# Designing a minibinder against a small metal-binding protein from Nitrosomonadaceae

A surface that mixes carboxylates with hydrophobic side chains poses a problem of placement. A binder has to shield the nonpolar groups from water without burying the neighbouring charges unpaired. The site studied here, on a small metal-binding protein from Nitrosomonadaceae, presented such a mixture on its helices, beside a loop offering both nonpolar side chains and backbone hydrogen bonds.

Target sequence: MKKPFSCSFIAFAFLAGCSTMDYATDEHEDKALQELGLAVRNAENEDAGGVIAHTEKAKKHLIEENHEHPYTQPFISIYGQFPKAEHDMETFEEMDKAIGEAKKGNFTRAAEAARRASVHLKQKAWSK

Starting sequence of the 78-residue, three-helix binder: QEEEEEVSEEEREENERIADIYERRYKPLVRERLERGEKEQVLERLRREKKLAETLGNHTNIITLSRLIEFAEAAPEQ

In silico complex, binder last:
């Protein structure tokens, strides 16, 4: 009875990974949210290197998402109220702020910026 | 992260052709805001949008926004 389900630890690990990504509709956006959460934890531990590393990983995922699923038409957000582009601007600006504040040792502000980036990323994910 | 892709000369020329189309589409909208005396607000928004385009490597938007910014900068105060 044990042998068939001892191999399922690999399947269980795979399923657990999928379960932790239920909050977003896209794999890159899910991973970016996870990395921003780690950035907040590192700010709470006053670890500037951790804030920077995880925020940069979130940025990389979001850049890759935009390369894989670019806006379907040219869009300049100031003239058409395009919520996804607006949330992208806010997300990237807050990530840059989190990195900058972490470099200054302002870990409360770094954590707040990373949390705001997470909020905007979730709002982007639910915009159409 | 910065400039992960280099573009060929052929791609650059195509990006410029596409940007010509978008500039024609958006320049009237920029002009309307400039005529309402919103030059500083328009420039602030165009520059923020250009920063996003640069971060994402959206080359047609970079070209288009650069041209719209130049147009707005050259406009007299309303």
């Amino acid at each position: 009875m044990k042998k068939p389900f001892s191999c399922s630890f690999i399947a269980f690990a795979f399923l657990a990974g999928c379960s932790t990504m239920d909050y977003a509709t896209d794999e890159h956006e899910d991973k970016a949210l996870q990395e921003l959460g780690l950035a907040v934890r590192n700010a709470e531990n006053e670890d500037a290197g951790g804030v920077i590393a995880h925020t940069e990983k979130a940025k990389k995922h979001l850049i890759e998402e935009n390369h894989e699923h670019p806006y379907t038409q040219p869009f300049i957000s100031i003239y058409g109220q395009f919520p996804k582009a607006e949330h992208d601007m806010e997300t990237f600006e807050e990530m840059d702020k989190a990195i900058g504040e972490a470099k200054k040792g302002n870990f409360t502000r770094a954590a707040e910026a990373a949390r705001r980036a997470s909020v905007h990323l979730k709002q982007k994910a639910w915009s159409k | 992260q910065e400039e992960e892709e280099e573009v060929s000369e052929e791609e650059r020329e195509e990006n410029e052709r596409i940007a010509d189309i978008y500039e024609r589409r958006y320049k009237p909208l920029v002009r309307e805001r400039l005529e309402r005396g919103e030059k500083e607000q328009v420039l602030e928004r165009l520059r923020r949008e250009k920063k996003l385009a640069e971060t994402l490597g959206n080359h047609t938007n970079i070209i288009t926004l650069s041209r719209l910014i130049e147009f707005a900068e050259a406009a007299p105060e309303q």

All structures and binding effects described here were computed, and none was measured in an experiment. At each step, a script introduced one or two mutations into the best design so far, termed the working design, and the variant was compared with it.

## Helix 2 and the target's helical face

The first step changed binder Thr55 to Asp. This threonine, in helix 2, had rested against the target's Ile63 and Phe92. Computed binding went down, and the starting design was retained. The aspartate still touched Phe92 but lost Ile63 and lay close to the target's Asp96, so poorer nonpolar contact and charge repulsion probably both contributed.

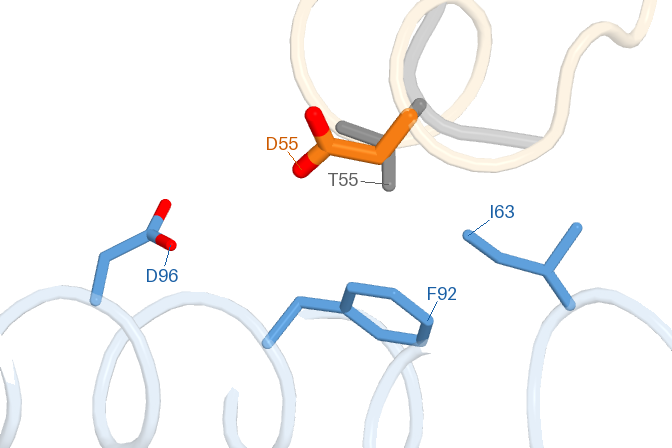
Binder Thr55 to Asp, with the old side chain in gray, the new one in orange, and target Ile63, Phe92 and Asp96 in blue. Dashes in these pictures mark polar contacts in a single prediction; the text goes by what most predictions agree on, which may be fewer bonds.

Step 2 combined binder Glu49 to Tyr with Thr55 to Pro. Glu49 had hydrogen-bonded to the side chain and backbone of target Ser77 and touched Met89, while Thr55 lay on target Ile63 and Phe92. Predicted affinity decreased sharply, and both mutations were discarded. No reliable complex emerged. Proline could have distorted helix 2, or tyrosine could have crowded the interface, but the effects could not be separated.

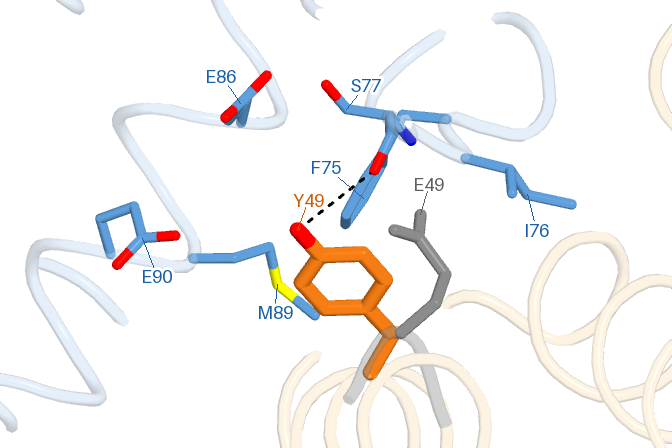
Binder Glu49 to Tyr, with target Ser77, Glu86 and Met89.

In step 3, binder Tyr26 to His was paired with Glu49 to Lys, replacing a helix 1 ring that lay on target Ile76 and the glutamate bonded to target Ser77. The variant scored above the starting design in predicted binding and became the working design. Lys49 kept the Ser77 backbone bond and the Met89 contact, and added a salt bridge to target Glu86. His26 only grazed Ile76, and binder Leu56 reached target Tyr71. Charge reversal beside an acidic helix was a plausible cause, although neither mutation was tested alone.

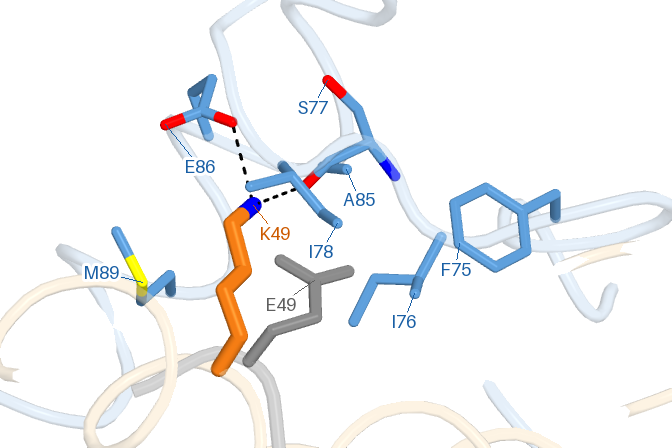
Binder Glu49 to Lys, with target Ser77, Glu86 and Met89.

## The target loop and its margins

Step 4 changed binder Tyr22 to Arg and Leu52 to Glu. The tyrosine had lain against Pro74 in the target loop, and the leucine against target Met89 and Phe92. Predicted binding was greatly reduced, and the pair was dropped. With no trustworthy binding pose, the cause remained uncertain, though a carboxylate would be expected to fit poorly on a hydrophobic patch ringed by acids.

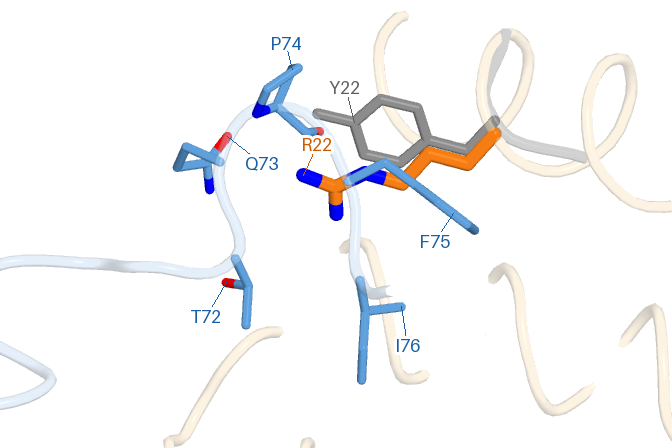
Binder Tyr22 to Arg, with the variant laid onto the earlier design's pose beside target Gln73, Pro74 and Phe75.

Binder Tyr22 to Phe and Arg45 to Phe came together in step 5. Tyr22 touched target Pro74, whereas Arg45, in helix 2, formed a salt bridge with target Glu86, packed against Ile78 and bonded to its backbone. The variant scored below the working design in computed binding and was set aside. Phe22 touched both Gln73 and Pro74 of the target, but Phe45 touched only Ile76, and binder Arg33 lost target Tyr79. The loss of polar bonds at position 45 offered a likely explanation.

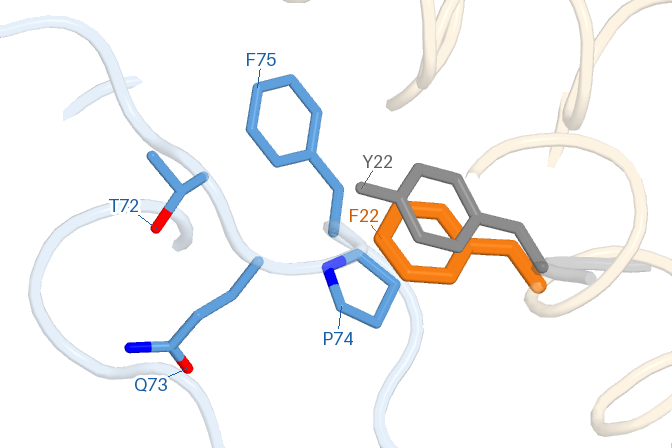
Binder Tyr22 to Phe, with target Thr72, Gln73, Pro74 and Phe75.

Step 6 tested binder Tyr22 to Phe alone, removing the hydroxyl from the ring on target Pro74. Predicted binding was essentially unchanged, so tyrosine stayed. The phenylalanine again touched target Gln73 and Pro74. The hydroxyl thus appeared dispensable, which pointed to Arg45 to Phe as the source of the preceding loss.

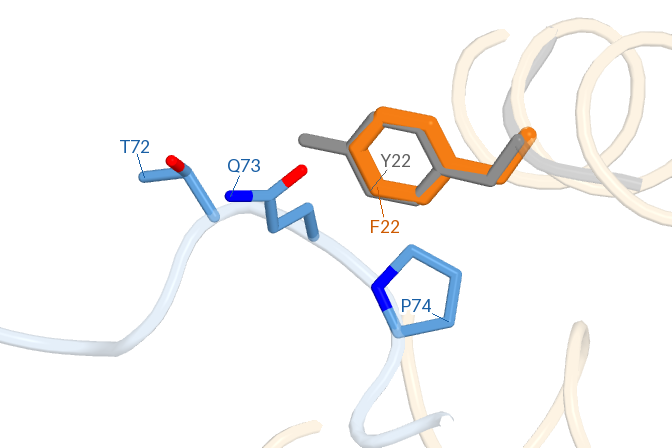
Binder Tyr22 to Phe, with the old binder laid onto the new pose beside target Thr72, Gln73 and Pro74.

## The acidic helix and the adjoining loop

Step 7 changed binder Arg48 to Gly. The arginine had lain across target Met89 and formed salt bridges with Glu90 and Glu93. Computed binding went down steeply, and glycine was rejected. It made only a marginal contact with Met89 and could not pair with either glutamate. Glycine may also have loosened the helix.

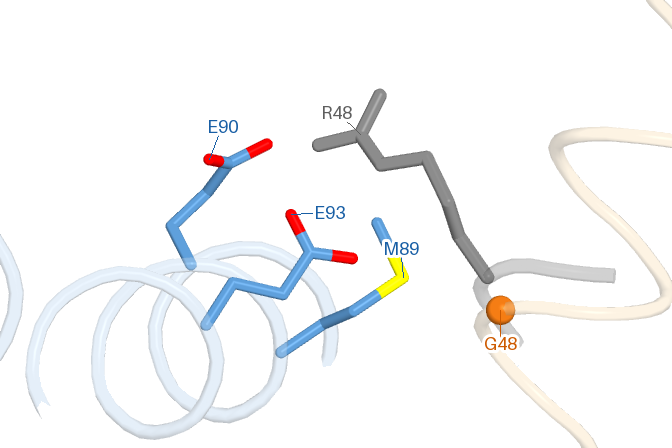
Binder Arg48 to Gly, with target Met89, Glu90 and Glu93.

In step 8, binder Arg33 to Lys accompanied Lys51 to Tyr. Arg33 had rested on target Tyr79, and Lys51 had only brushed target Asp96. Predicted affinity decreased, and neither mutation was kept. Lys33 retained Tyr79, while Tyr51 touched target Phe92 and Glu93 and hydrogen-bonded to Asp96. Elsewhere, binder Leu65 lost target Ile76. That loss, or the removal of a positive charge near the acids, may have mattered, but the contacts gave no clear explanation.

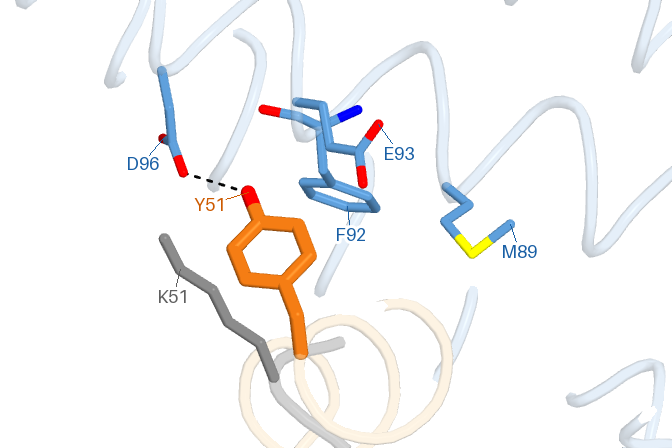
Binder Lys51 to Tyr, with target Phe92, Glu93 and Asp96.

Step 9 introduced binder Leu52 to Asp and Leu65 to Phe. The first leucine had covered target Met89 and Phe92, and the second, in helix 3, had touched target Ile76. The variant scored far below the working design in predicted binding and was abandoned. Its placement on the target was unreliable. As in step 4, an acid at position 52 was suspect, although a second mutation again prevented attribution.

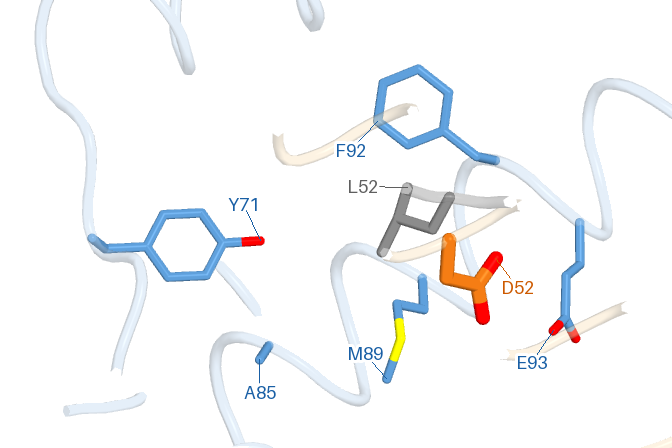
Binder Leu52 to Asp, with target Met89, Phe92 and Glu93.

Binder Val30 to Ile and Val42 to Ala, in step 10, altered residues of helices 1 and 2 that made no persistent target contact. Computed binding stayed about level, and both valines were retained. Ile30 reached target Tyr79, which Ala42 barely approached. The added contact at this edge seemed to be worth little, unless the two mutations offset each other.

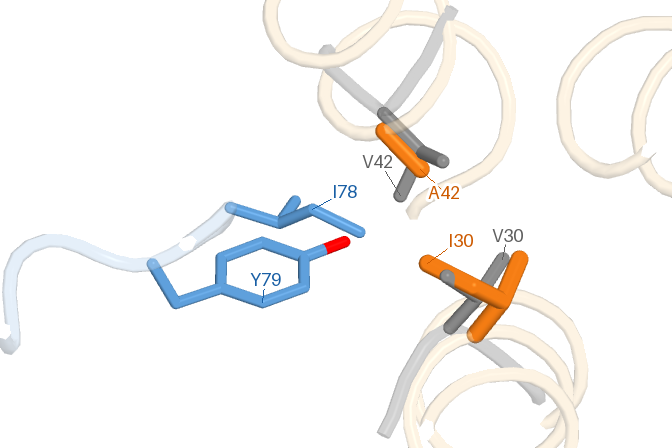
Binder Val30 to Ile and Val42 to Ala, with target Ile78 and Tyr79.

Step 11 changed binder Arg48 to Ser, placing a short polar side chain where arginine had spanned target Met89, Glu90 and Glu93. Predicted binding was severely reduced, and the mutation was discarded. No dependable pose was found. Serine presumably lacked both the reach and the charge to engage the glutamates.

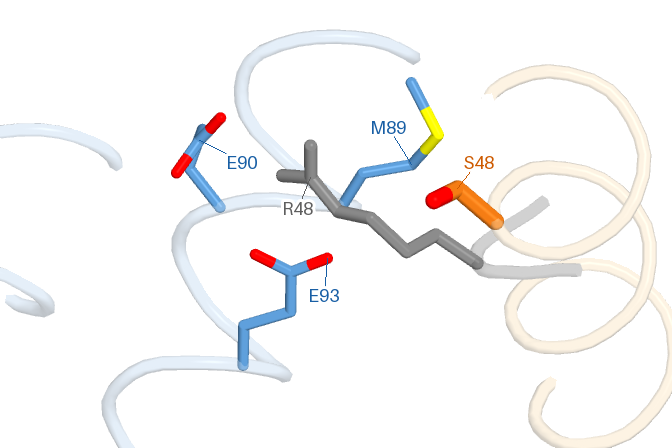
Binder Arg48 to Ser, with target Met89, Glu90 and Glu93.

Step 12 tried binder Arg48 to Gln, a longer neutral replacement at the same three target residues. Again predicted affinity decreased markedly, and arginine stayed. Gln48 preserved the Met89 contact and hydrogen-bonded to Glu93, but the binder shifted. Its His26, Val30 and Leu46 met target Tyr79, while Arg45 lost its packing on target Ile78 and Leu65 left target Ile76. Together, the three replacements suggested that the salt bridges anchored the complex in a way that a neutral hydrogen bond could not.

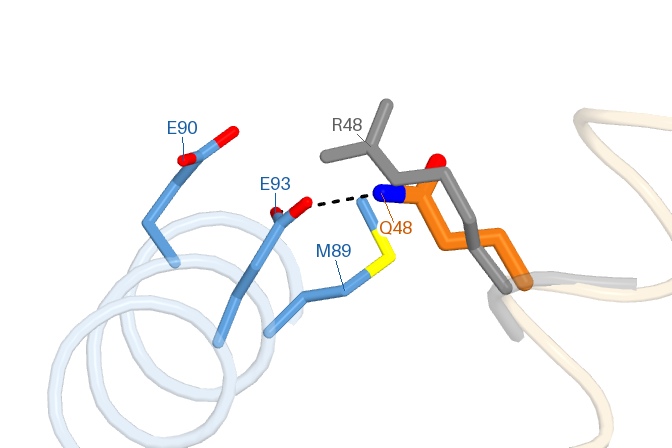
Binder Arg48 to Gln, with target Met89, Glu90 and Glu93.

Step 13 paired binder Arg45 to His with Leu46 to Tyr. Both original residues had touched target Ile78, and Arg45 had also bonded to its backbone and to Glu86. Predicted binding was about the same, leaving the working design in place. His45 hydrogen-bonded to Glu86 and touched target Met89, while Tyr46 scarcely reached Ile78. The binder also lost contacts with target Tyr71, Ile76 and Tyr79. Keeping a polar partner for Glu86 may explain why histidine was tolerated in this pair, unlike phenylalanine earlier.

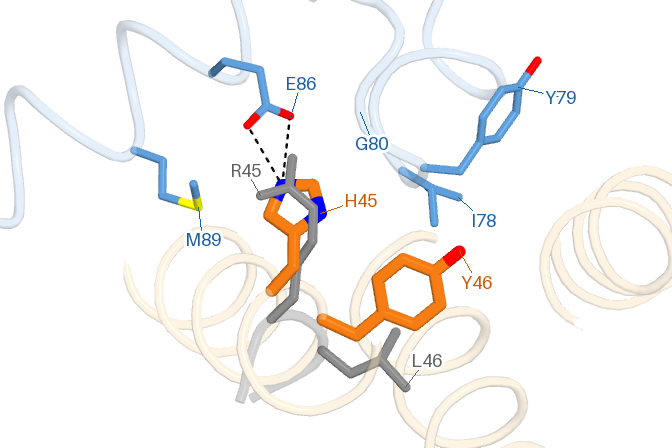
Binder Arg45 to His and Leu46 to Tyr, with target Ile78, Glu86 and Met89.

## The patch at target Met89 and Phe92

In step 14, binder Leu52 to Phe enlarged the side chain covering target Met89 and Phe92. Computed binding went up, and this variant became the working design. The ring kept both contacts and extended to target Asp88. In helix 1, binder Arg25 met target Phe75 and His26 bonded to the backbone of target Ile76, while binder Leu56 left target Tyr71. The larger nonpolar surface probably covered the patch more fully, perhaps also adjusting the fit against the loop.

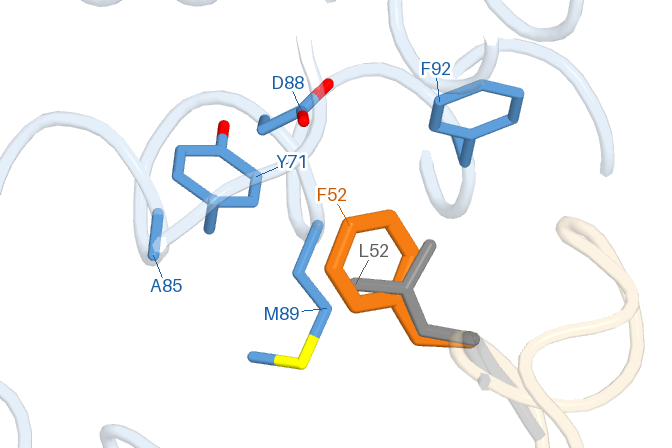
Binder Leu52 to Phe, with target Asp88, Met89 and Phe92.

Step 15 combined binder Arg48 to His with Phe52 to Arg. At this stage Arg48 lay on target Met89 and paired with Glu93, and Phe52 covered target Asp88, Met89 and Phe92. Predicted binding was reduced by a wide margin, and both mutations were dropped. The complex could not be modelled with confidence. Either change could have been responsible, since one removed a salt-bridging arginine and the other put a charge on the hydrophobic patch.

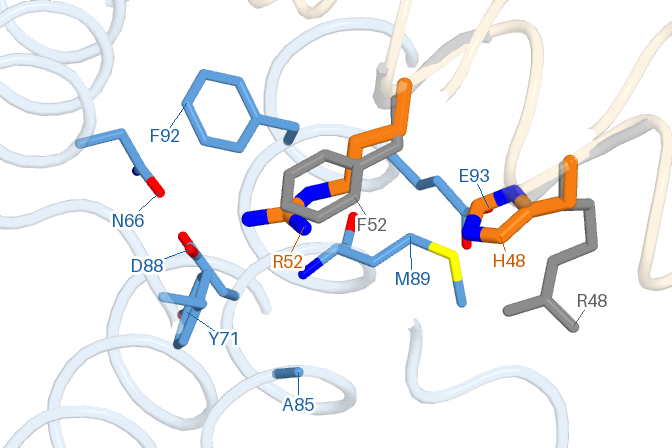
Binder Phe52 to Arg and Arg48 to His, with the variant laid onto the earlier design's pose beside target Met89, Phe92 and Glu93.

## Helices 1 and 3 against the target loop

Step 16 changed binder His26 to Asp and Leu65 to Tyr. His26 had touched target Phe75, Ile76 and Ile78 and bonded to the Ile76 backbone, while Leu65 by then had no stable contact. Predicted affinity increased, and the pair entered the working design. Asp26 touched target Phe75 and Ser77 and bonded to the Ile78 backbone, and Tyr65 settled against Phe75. Binder Leu56 and Asn58 engaged target Gln73, the latter through side-chain and backbone hydrogen bonds, while binder Tyr22 lost target Pro74 and Lys49 lost target Met89. The loop appeared to be better held, though the gain could not be assigned to either mutation alone.

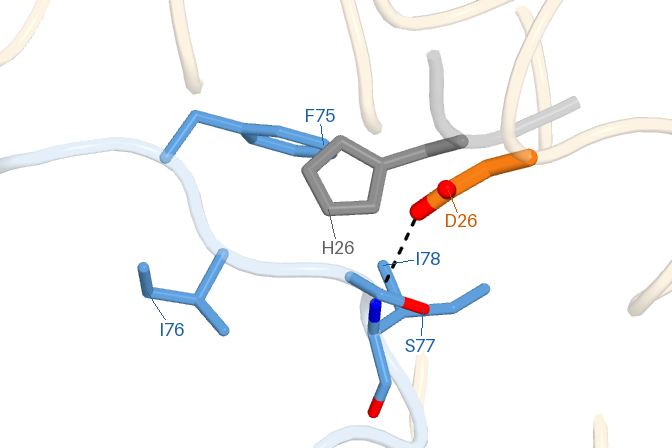
Binder His26 to Asp, with target Phe75, Ser77 and Ile78.

Binder Glu2 to Gln and Leu29 to Ala followed in step 17. Glu2, near the N-terminus, had no lasting target contact, and Leu29 only skimmed target Ser77 and Tyr79. The variant scored about level with the working design in computed binding and was not adopted. Gln2 also made no lasting contact, and Ala29 kept a faint one with Tyr79, consistent with both positions being peripheral.

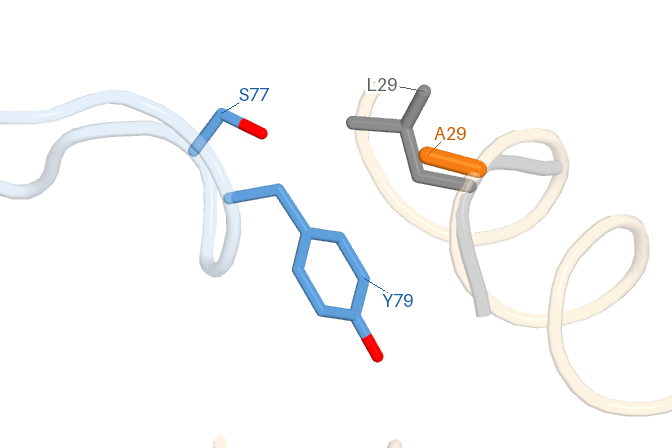
Binder Leu29 to Ala, with target Ser77 and Tyr79.

Step 18 changed binder Thr64 to Phe, at a helix 3 position that touched target Phe75. Computed binding went down, so threonine was kept. The new ring found no steady partner. Binder Tyr22 and Asp26 lost their packing on Phe75, and Leu56 lost target Gln73, while Tyr22 and Arg25 engaged target Pro74. The bulkier side chain probably disturbed the seating of the loop.

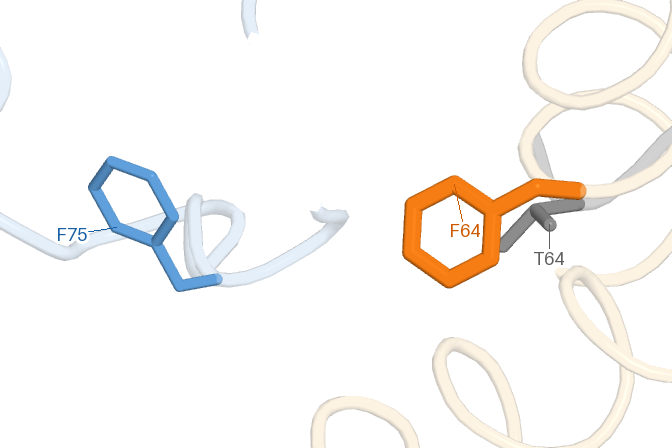
Binder Thr64 to Phe, with target Phe75.

## The resulting interface

The best design overall was that of step 16. It differed from the start by Tyr26 to Asp, Glu49 to Lys, Leu52 to Phe and Leu65 to Tyr. Its predicted binding was far above that of the starting design, and its interface was modelled with confidence.

Final binder sequence: QEEEEEVSEEEREENERIADIYERRDKPLVRERLERGEKEQVLERLRRKKKFAETLGNHTNIITYSRLIEFAEAAPEQ

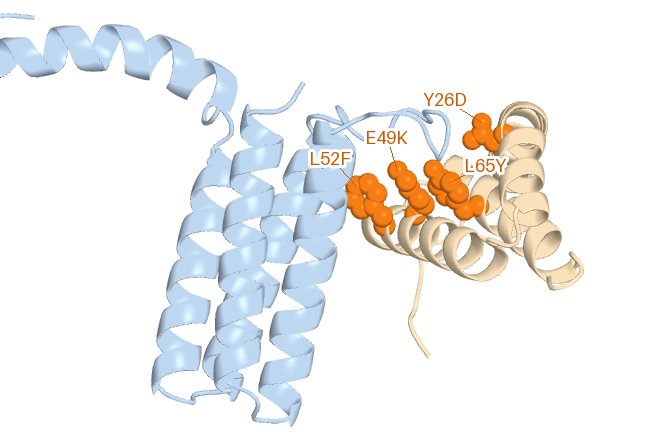
The whole final complex, with the target in pale blue, the binder in pale orange, and side chains that differ from the start as orange spheres.

Along the target's acidic helix, the predictions favored long, positively charged side chains. Binder Arg48, paired with target Glu90 and Glu93, tolerated none of the replacements tried. Binder Arg45 and Lys49 paired with target Glu86, and Lys51 with target Asp96, although position 45 also accepted histidine in one double mutant. On the adjacent hydrophobic surface, the predictions favored phenylalanine at binder position 52, over target Met89 and Phe92, with uncharged Thr55 and Leu56 covering target Ile63.

At the loop, the favored arrangement surrounded target Phe75 with binder Tyr22, Arg25, Asn61, Thr64 and Tyr65, while binder Asp26 and Arg45 bonded to the backbone of target Ile78 and Asn58 held target Gln73. The predictions disfavored neutral residues at binder position 48, an acid at 55 and a bulky ring at 64. Less directly, since the evidence came from paired mutations, they also argued against a charge at 52, proline at 55 and a purely nonpolar side chain at 45.